# Mutating a nanobody against a DUF3592 domain-containing protein

Target, a DUF3592 domain-containing protein: MAGIFLVDSIRLWLHRRNRQKKLQLAQSWPVIAAEVNHWAVVQADEEANAFGVPFQIEAGFHFRLNGEYYGGYFRSVALAGGEAERLAKGTPIVNVRYNPANPDAVAVLAEDNTSSLPFKVFSS

Starting nanobody, numbered sequentially: QVQLQESGGGLVQAGGSLRLSCAGSGRTDILDFMAWFRQAPGKEREFVSSIVLFSDETVYRDSVKGRFTIARDNAANAVYLQMNSLKPEDTAVYYCAALDDEESETYWGQGTQVTVSS

Backbone model:
């Protein structure tokens, strides 16, 4: 039991660290406007649910760079009841950072999207 | 990285009012939500109210709607809970909490006692 818990904690810690490292690198990446092309409403995690904000929006986007298509996904921060369904619509623009050496590597930062979306972006 | 400090608890008669305050210090820019929870003796901690820091949208447990108001003080990185029409069943230790949603990390204050007498 304890060994299984420790392995899961290490895996979670590594995923969080790798995300943070990517976001630090992405601070230097160029920004491009991408089109949101689909939406889903998903459940937020237990911590957010306990704060009375049980839902998130998950969205997909794409952009073109030198004739090639690239894309990815992002999520909103957690939202109150009904809010996610109310806000998950249209085809807005999301600002995306991409690694110019490898544009399959993308990041969506909250600081880049304060006015582009009707909700706060969960940076990823 | 984030410290939360509650104040404003005390003893009040039923029907009275109290205002709780919670001041945040440290890396408060990472926080997405702040909330009040409470715990009565022998009971589990329960949600009271929360505020979304991005939008100021508020959520309340049903039993406090219309009596309690959560709001934030933009100048002080603080939130407060205005508690009106207090009832003996509101007696509890009240905890301030904050959530960094991106890291799924909850920060807690030390708690402040609210006692409502008949």
């Amino acid at each position: 039991m304890a060994g299984i818990f420790l392995v899961d904690s290490i895996r979670l810690w590594l995923h969080r660290r790798n995300r943070q490292k990517k976001l630090q690198l992405a601070q230097s990446w160029p920004v491009i406007a991408a089109e949101v092309n689909h939406w889903a409403v998903v459940q937020a995690d237990e911590e957010a649910n306990a704060f009375g904000v049980p839902f998130q929006i998950e969205a997909g986007f794409h952009f073109r760079l030198n004739g090639e298509y690239y894309g990815g996904y992002f999520r909103s921060v957690a939202l109150a009841g009904g809010e996610a369904e109310r806000l998950a619509k249209g085809t807005p623009i999301v600002n995306v950072r991409y690694n110019p050496a490898n544009p399959d590597a993308v990041a969506v930062l909250a600081e880049d999207n304060t006015s582009s979306l009707p909700f706060k972006v969960f940076s990823s | 990285q984030v410290q939360l400090q509650e104040s404003g608890g005390g003893l009040v008669q039923a029907g009275g009012s109290l205002r709780l305050s919670c001041a945040g210090s440290g890396r408060t820019d990472i926080l997405d939500f702040m909330a009040w929870f409470r715990q009565a003796p022998g009971k589990e901690r329960e949600f009271v109210s929360s505020i979304v820091l991005f939008s100021d949208e508020t959520v309340y447990r049903d039993s406090v709607k219309g009596r309690f108001t959560i709001a934030r003080d933009n100048a002080a990185n603080a939130v407060y809970l205005q508690m009106n029409s207090l009832k003996p069943e509101d007696t509890a230790v009240y905890y301030c909490a904050a959530l960094d949603d991106e890291e799924s990390e909850t920060y807690w204050g030390q708690g402040t006692q609210v006692t409502v007498s008949s």

All structures and changes in binding described here were computational predictions, and none was confirmed by measurement.

## S50P/L99F

The binder's Ser50 hydrogen-bonded to the backbone of target Phe51, while its Leu99 lay against target Glu47, Ala48 and Phe51. With both mutated, the predicted outcome for binding was a steep decline. No reliable pose emerged. Proline lacks serine's hydroxyl and phenylalanine is bulkier than leucine, so either could have been responsible.

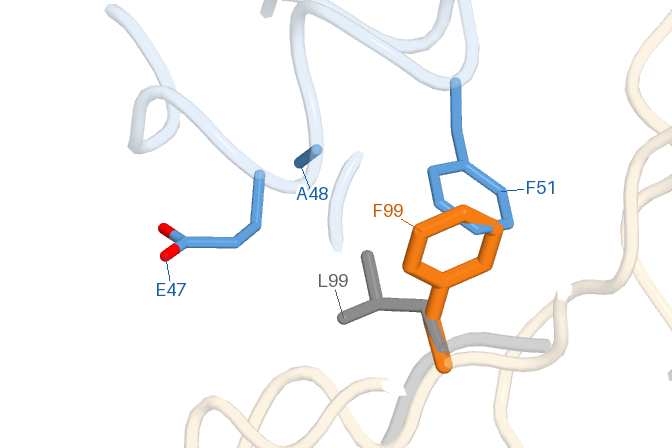
L99F overlaid on the parent's pose near target Glu47, Ala48 and Phe51, with the old side chain gray, the new one orange and target residues blue. Each close-up shows one of several predicted models, with close polar atoms joined by dashes; some don't hold up in repeat predictions, and the text doesn't count them.

## F33W

Binder Phe33, in CDR1, touched target Phe51, Val53 and Ala78. With tryptophan there, the target was expected to be held far more weakly. The variant could not be placed with confidence, suggesting that this hydrophobic site had little room for a second ring.

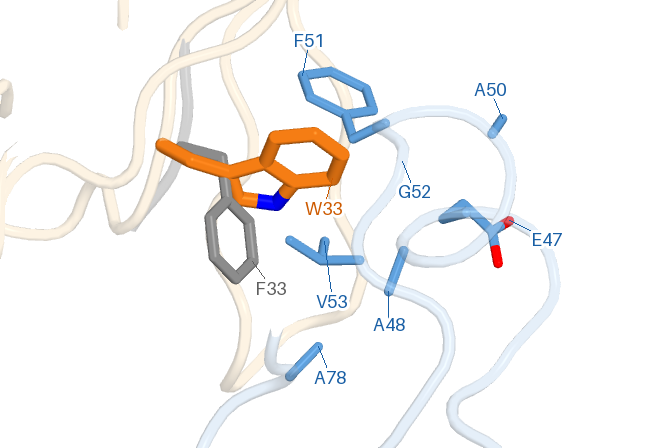
F33W overlaid on the parent's pose near target Phe51, Val53 and Ala78.

## D101E

In CDR3, binder Asp101 hydrogen-bonded to the backbone of target Ala78 and sat near the like-charged target Asp45. The modelled interaction was essentially unaffected by D101E, and the parent sequence stayed. Glutamate kept the backbone bond, added another to target Gln56 and touched target Val77, Ala78 and Phe122. Binder Ser104 lost its hydrogen bond to target Asp45, perhaps offsetting those gains.

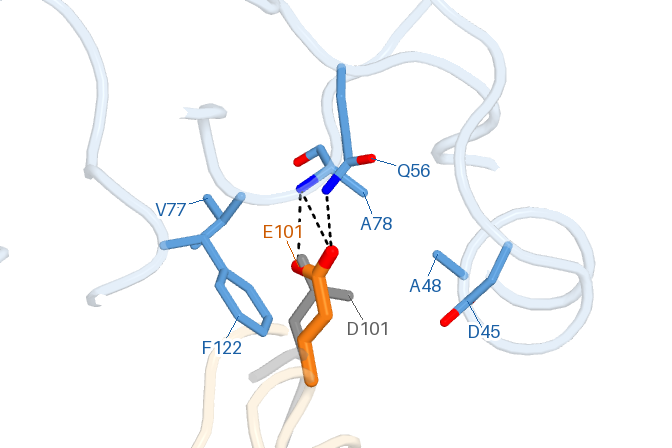
D101E among target Asp45, Gln56, Val77, Ala78 and Phe122.

## A97Y/A98V

Binder Ala97 rested against target Phe51, which binder Ala98 only grazed. The predicted verdict on enlarging both was a severely impaired binder. No dependable pose was found, possibly because the additions crowded the space that the target's ring occupied.

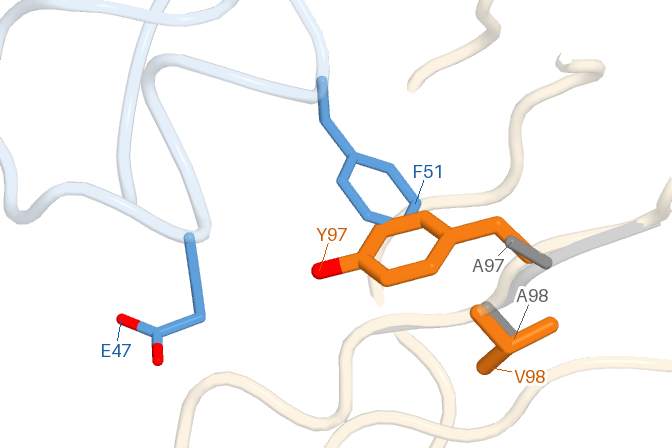
A97Y/A98V overlaid on the parent's pose near target Glu47 and Phe51.

## E103H

Binder Glu103 formed a salt bridge with target Arg19, and its backbone hydrogen-bonded to target Arg16. No appreciable effect on affinity was expected from E103H, and it was not kept. Histidine made no lasting target contact, so the original interactions probably contributed little.

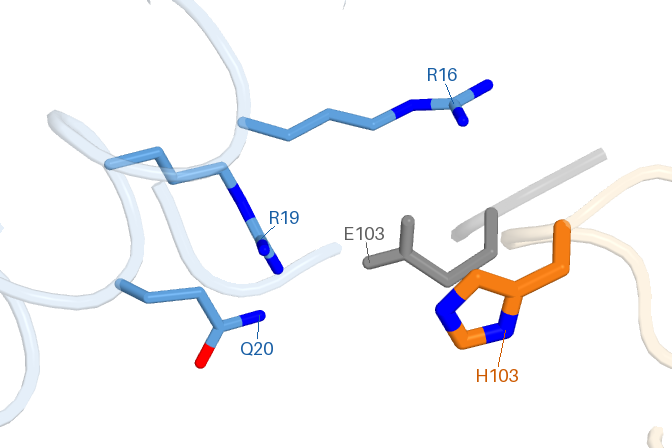
E103H near target Arg16, Arg19 and Gln20.

## A98E/L99Y/E102D/S104N

Besides Ala98 and Leu99, near target Phe51, this candidate changed two polar binder residues. Glu102 formed a salt bridge with target Arg19, touched target Phe122 and hydrogen-bonded to the backbone of target Ser123, while Ser104 bonded to target Asp45. Predicted binding declined sharply. Without a trustworthy pose, the loss could not be traced to any one mutation.

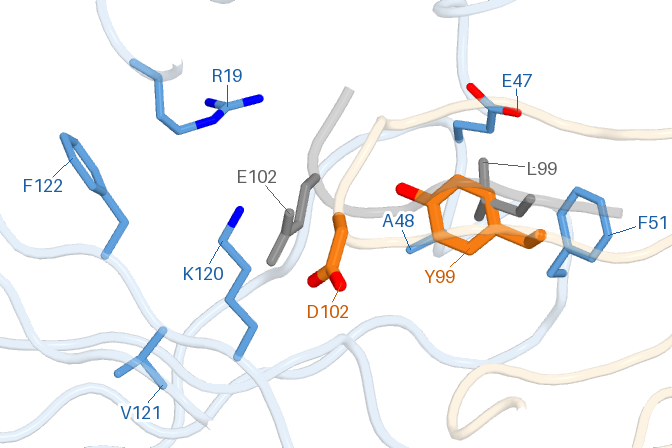
L99Y and E102D with target Arg19, Glu47, Phe51 and Phe122.

## E103P/S104D

Binder Glu103 engaged target Arg16 and Arg19, and binder Ser104 bonded to target Asp45. This candidate was predicted to hold the target much more weakly, and its placement was uncertain. Proline may have constrained the loop, or the new aspartate may have been repelled by target Asp45 and Glu47.

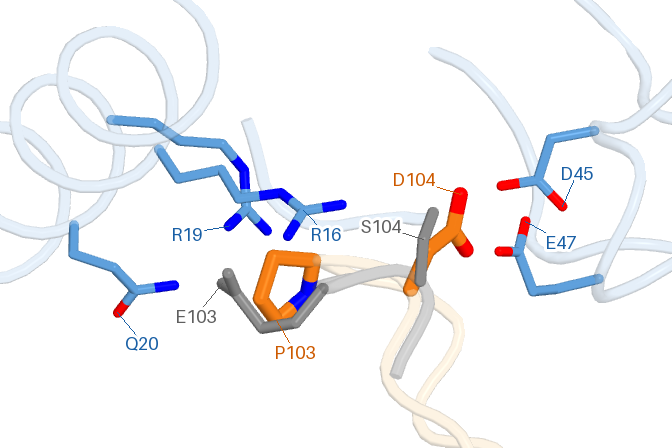
E103P/S104D overlaid on the parent's pose near target Arg16, Arg19, Asp45 and Glu47.

## A97F/L99Y

Binder Ala97 and Leu99 both lay against target Phe51. When both became aromatic, the computed interaction suffered badly, leaving no convincing pose. Aromatic rings can stack favorably, but these two may have overfilled a site already lined by the binder's phenylalanines.

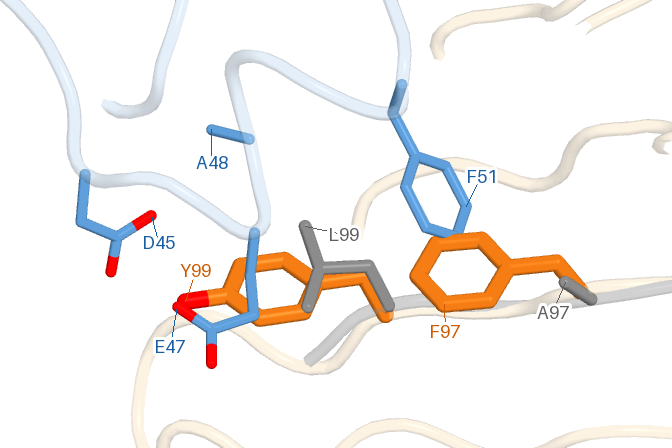
A97F/L99Y overlaid on the parent's pose near target Glu47, Ala48 and Phe51.

## F33N/A98S/L99E/E103R

Binder Phe33, Ala98 and Leu99 bordered target Phe51, and binder Glu103 paired with target Arg19. The prediction was a heavily impaired binder, with no settled pose. Polar replacements around the target's ring plausibly removed hydrophobic contact, and the new arginine could have repelled the target's arginines.

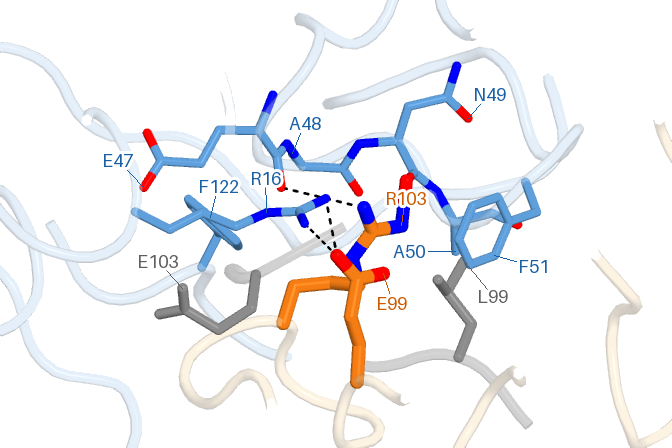
L99E and E103R with target Arg16, Glu47 and Phe51.

## F54L/E102D

Binder Phe54, in CDR2, lay against target Phe119 and Lys120, while binder Glu102 reached target Arg19, Phe122 and Ser123. The expected effect on affinity was strongly detrimental. The pose was unresolved, though both replacements were smaller and may have fallen short of their partners.

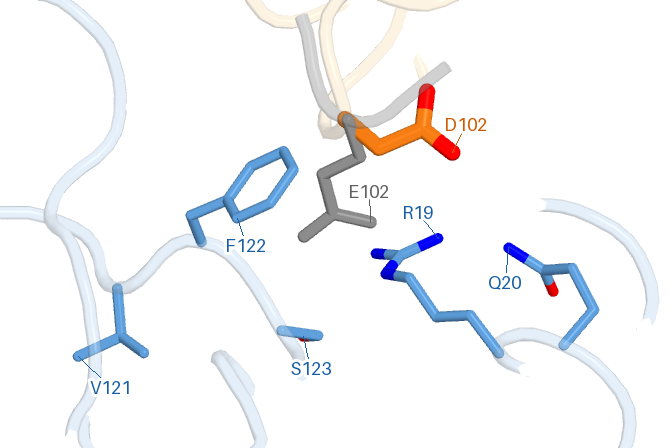
E102D overlaid on the parent's pose near target Arg19, Phe122 and Ser123.

## L99Y/E102D

Binder Leu99 touched target Glu47, Ala48 and Phe51, and binder Glu102 linked target Arg19 to the target's C-terminal residues. Changing this pair brought a large predicted decline. Tyr99 gained a hydrogen bond to target Asp45 but lost target Ala48. Asp102 kept the salt bridge yet lost target Phe122 and Ser123, hinting that reach mattered beyond charge, although the two mutations were not separated.

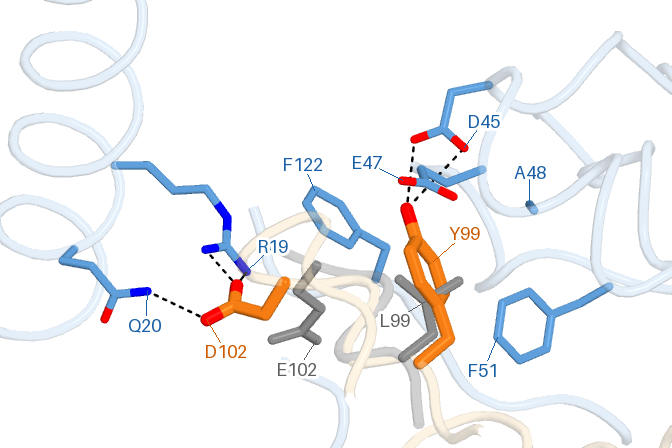
L99Y/E102D among target Arg19, Asp45, Glu47, Phe51 and Phe122.

## E57Y/E103T

Binder Glu57, in CDR2, sat close to the like-charged target Glu83, while binder Glu103 engaged target Arg16 and Arg19. With these mutations, the target was predicted to be held more tightly, and the candidate became the parent sequence.

Tyr57 lay against target Ala80 and Glu83, whereas Thr103 only brushed target Arg16. Binder Ser55 gained a hydrogen bond to target Glu83, and binder Ser104 now touched target Glu47. Relief of charge repulsion was a plausible reason, though neither mutation was tried alone.

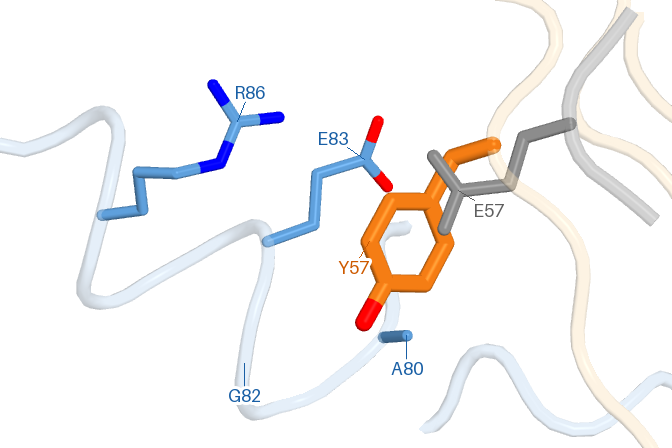
E57Y near target Ala80, Glu83 and Arg86.

## E102Q/S104P

In the new parent, binder Glu102 paired with target Arg19 and touched target Phe122, while binder Ser104 contacted target Asp45 and Glu47. The modelled interaction suffered greatly from these mutations, which were not kept.

The pose shifted. Gln102 scarcely reached target Arg19 and Ser123, Pro104 met target Trp13 and Arg16, and binder Leu99 lost target Ala48. Removing a salt bridge and a hydrogen bond may have unsettled CDR3 in this background.

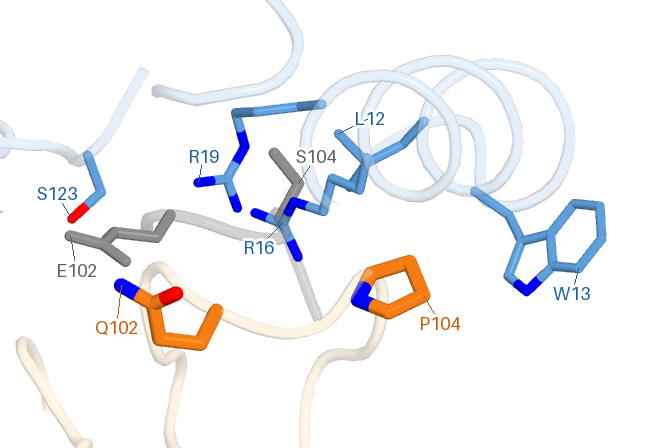
E102Q/S104P near target Trp13, Arg16, Arg19 and Ser123, with the parent overlaid on the new pose.

## Y57A/D101E/E102Q/S104P

This candidate repeated the previous pair and also changed binder Tyr57, which touched target Ala80 and Glu83, and binder Asp101, which contacted target Val77 and Ala78. The predicted verdict was an improved binder, and all four mutations were carried forward.

Glu101 again reached target Gln56 and Phe122. Gln102 touched target Phe122 and bonded to the backbone of target Ser123, while its own backbone bonded to target Arg19. Pro104 lay against target Arg16 and Glu47. In CDR2, Ala57 made little contact, but Phe54 gained target Val77 and Leu79, and Val59 gained target Gly52.

Glu101 may have braced the loop so that Gln102 and Pro104 could fit, but Y57A could also have contributed. Mutations that were neutral or harmful in one background thus formed part of a favorable combination.

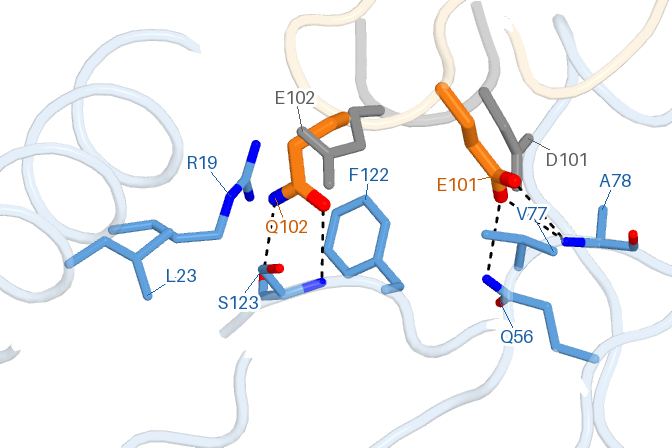
D101E and E102Q among target Arg19, Gln56, Ala78, Phe122 and Ser123.

## S55N

Binder Ser55 hydrogen-bonded to target Glu83. The expected effect of S55N on affinity was beneficial, and it was adopted. Asparagine kept that bond, and binder Leu99 regained target Ala48, lost in the previous step. The amide may have offered better geometry, but the contacts did not clearly explain the gain.

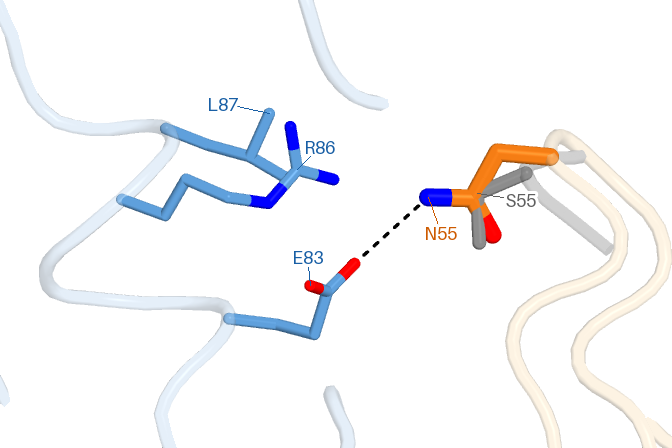
S55N near target Glu83, Arg86 and Leu87.

## What this target wants from a binder

The best design carried S55N/E57A/D101E/E102Q/E103T/S104P and was predicted to bind far better than the start.

Final sequence: QVQLQESGGGLVQAGGSLRLSCAGSGRTDILDFMAWFRQAPGKEREFVSSIVLFNDATVYRDSVKGRFTIARDNAANAVYLQMNSLKPEDTAVYYCAALDEQTPETYWGQGTQVTVSS

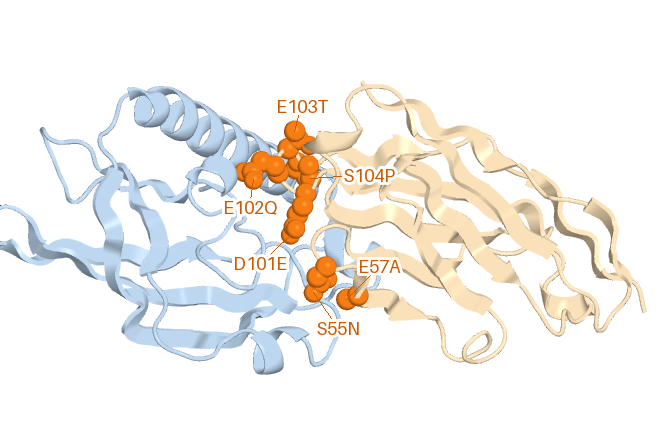
The final complex, with the target pale blue, the binder pale orange and side chains that differ from the start as orange spheres.

The predictions favored preserving the pocket around target Phe51, formed by binder Phe33, Ala35, Phe37, Phe47, Ala97, Leu99 and Thr106, with Ser50 bonding to the target backbone. Every candidate that put larger or polar residues at 33, 97 or 99 fared much worse, although only F33W was tested alone.

In CDR2, the favored design kept Phe54 against target Val77, Leu79, Phe119 and Lys120, the last also paired with CDR1's Asp32. Near target Glu83, it had a neutral hydrogen-bond donor at 55 and an uncharged residue at 57.

In CDR3, the predictions favored Glu101, Gln102 and Pro104 as a set, together with Ala57. Position 103 did not need its salt bridge. They argued against aspartate at 102, seen only in unsuccessful combinations, and against introducing Gln102 and Pro104 without their accompanying mutations.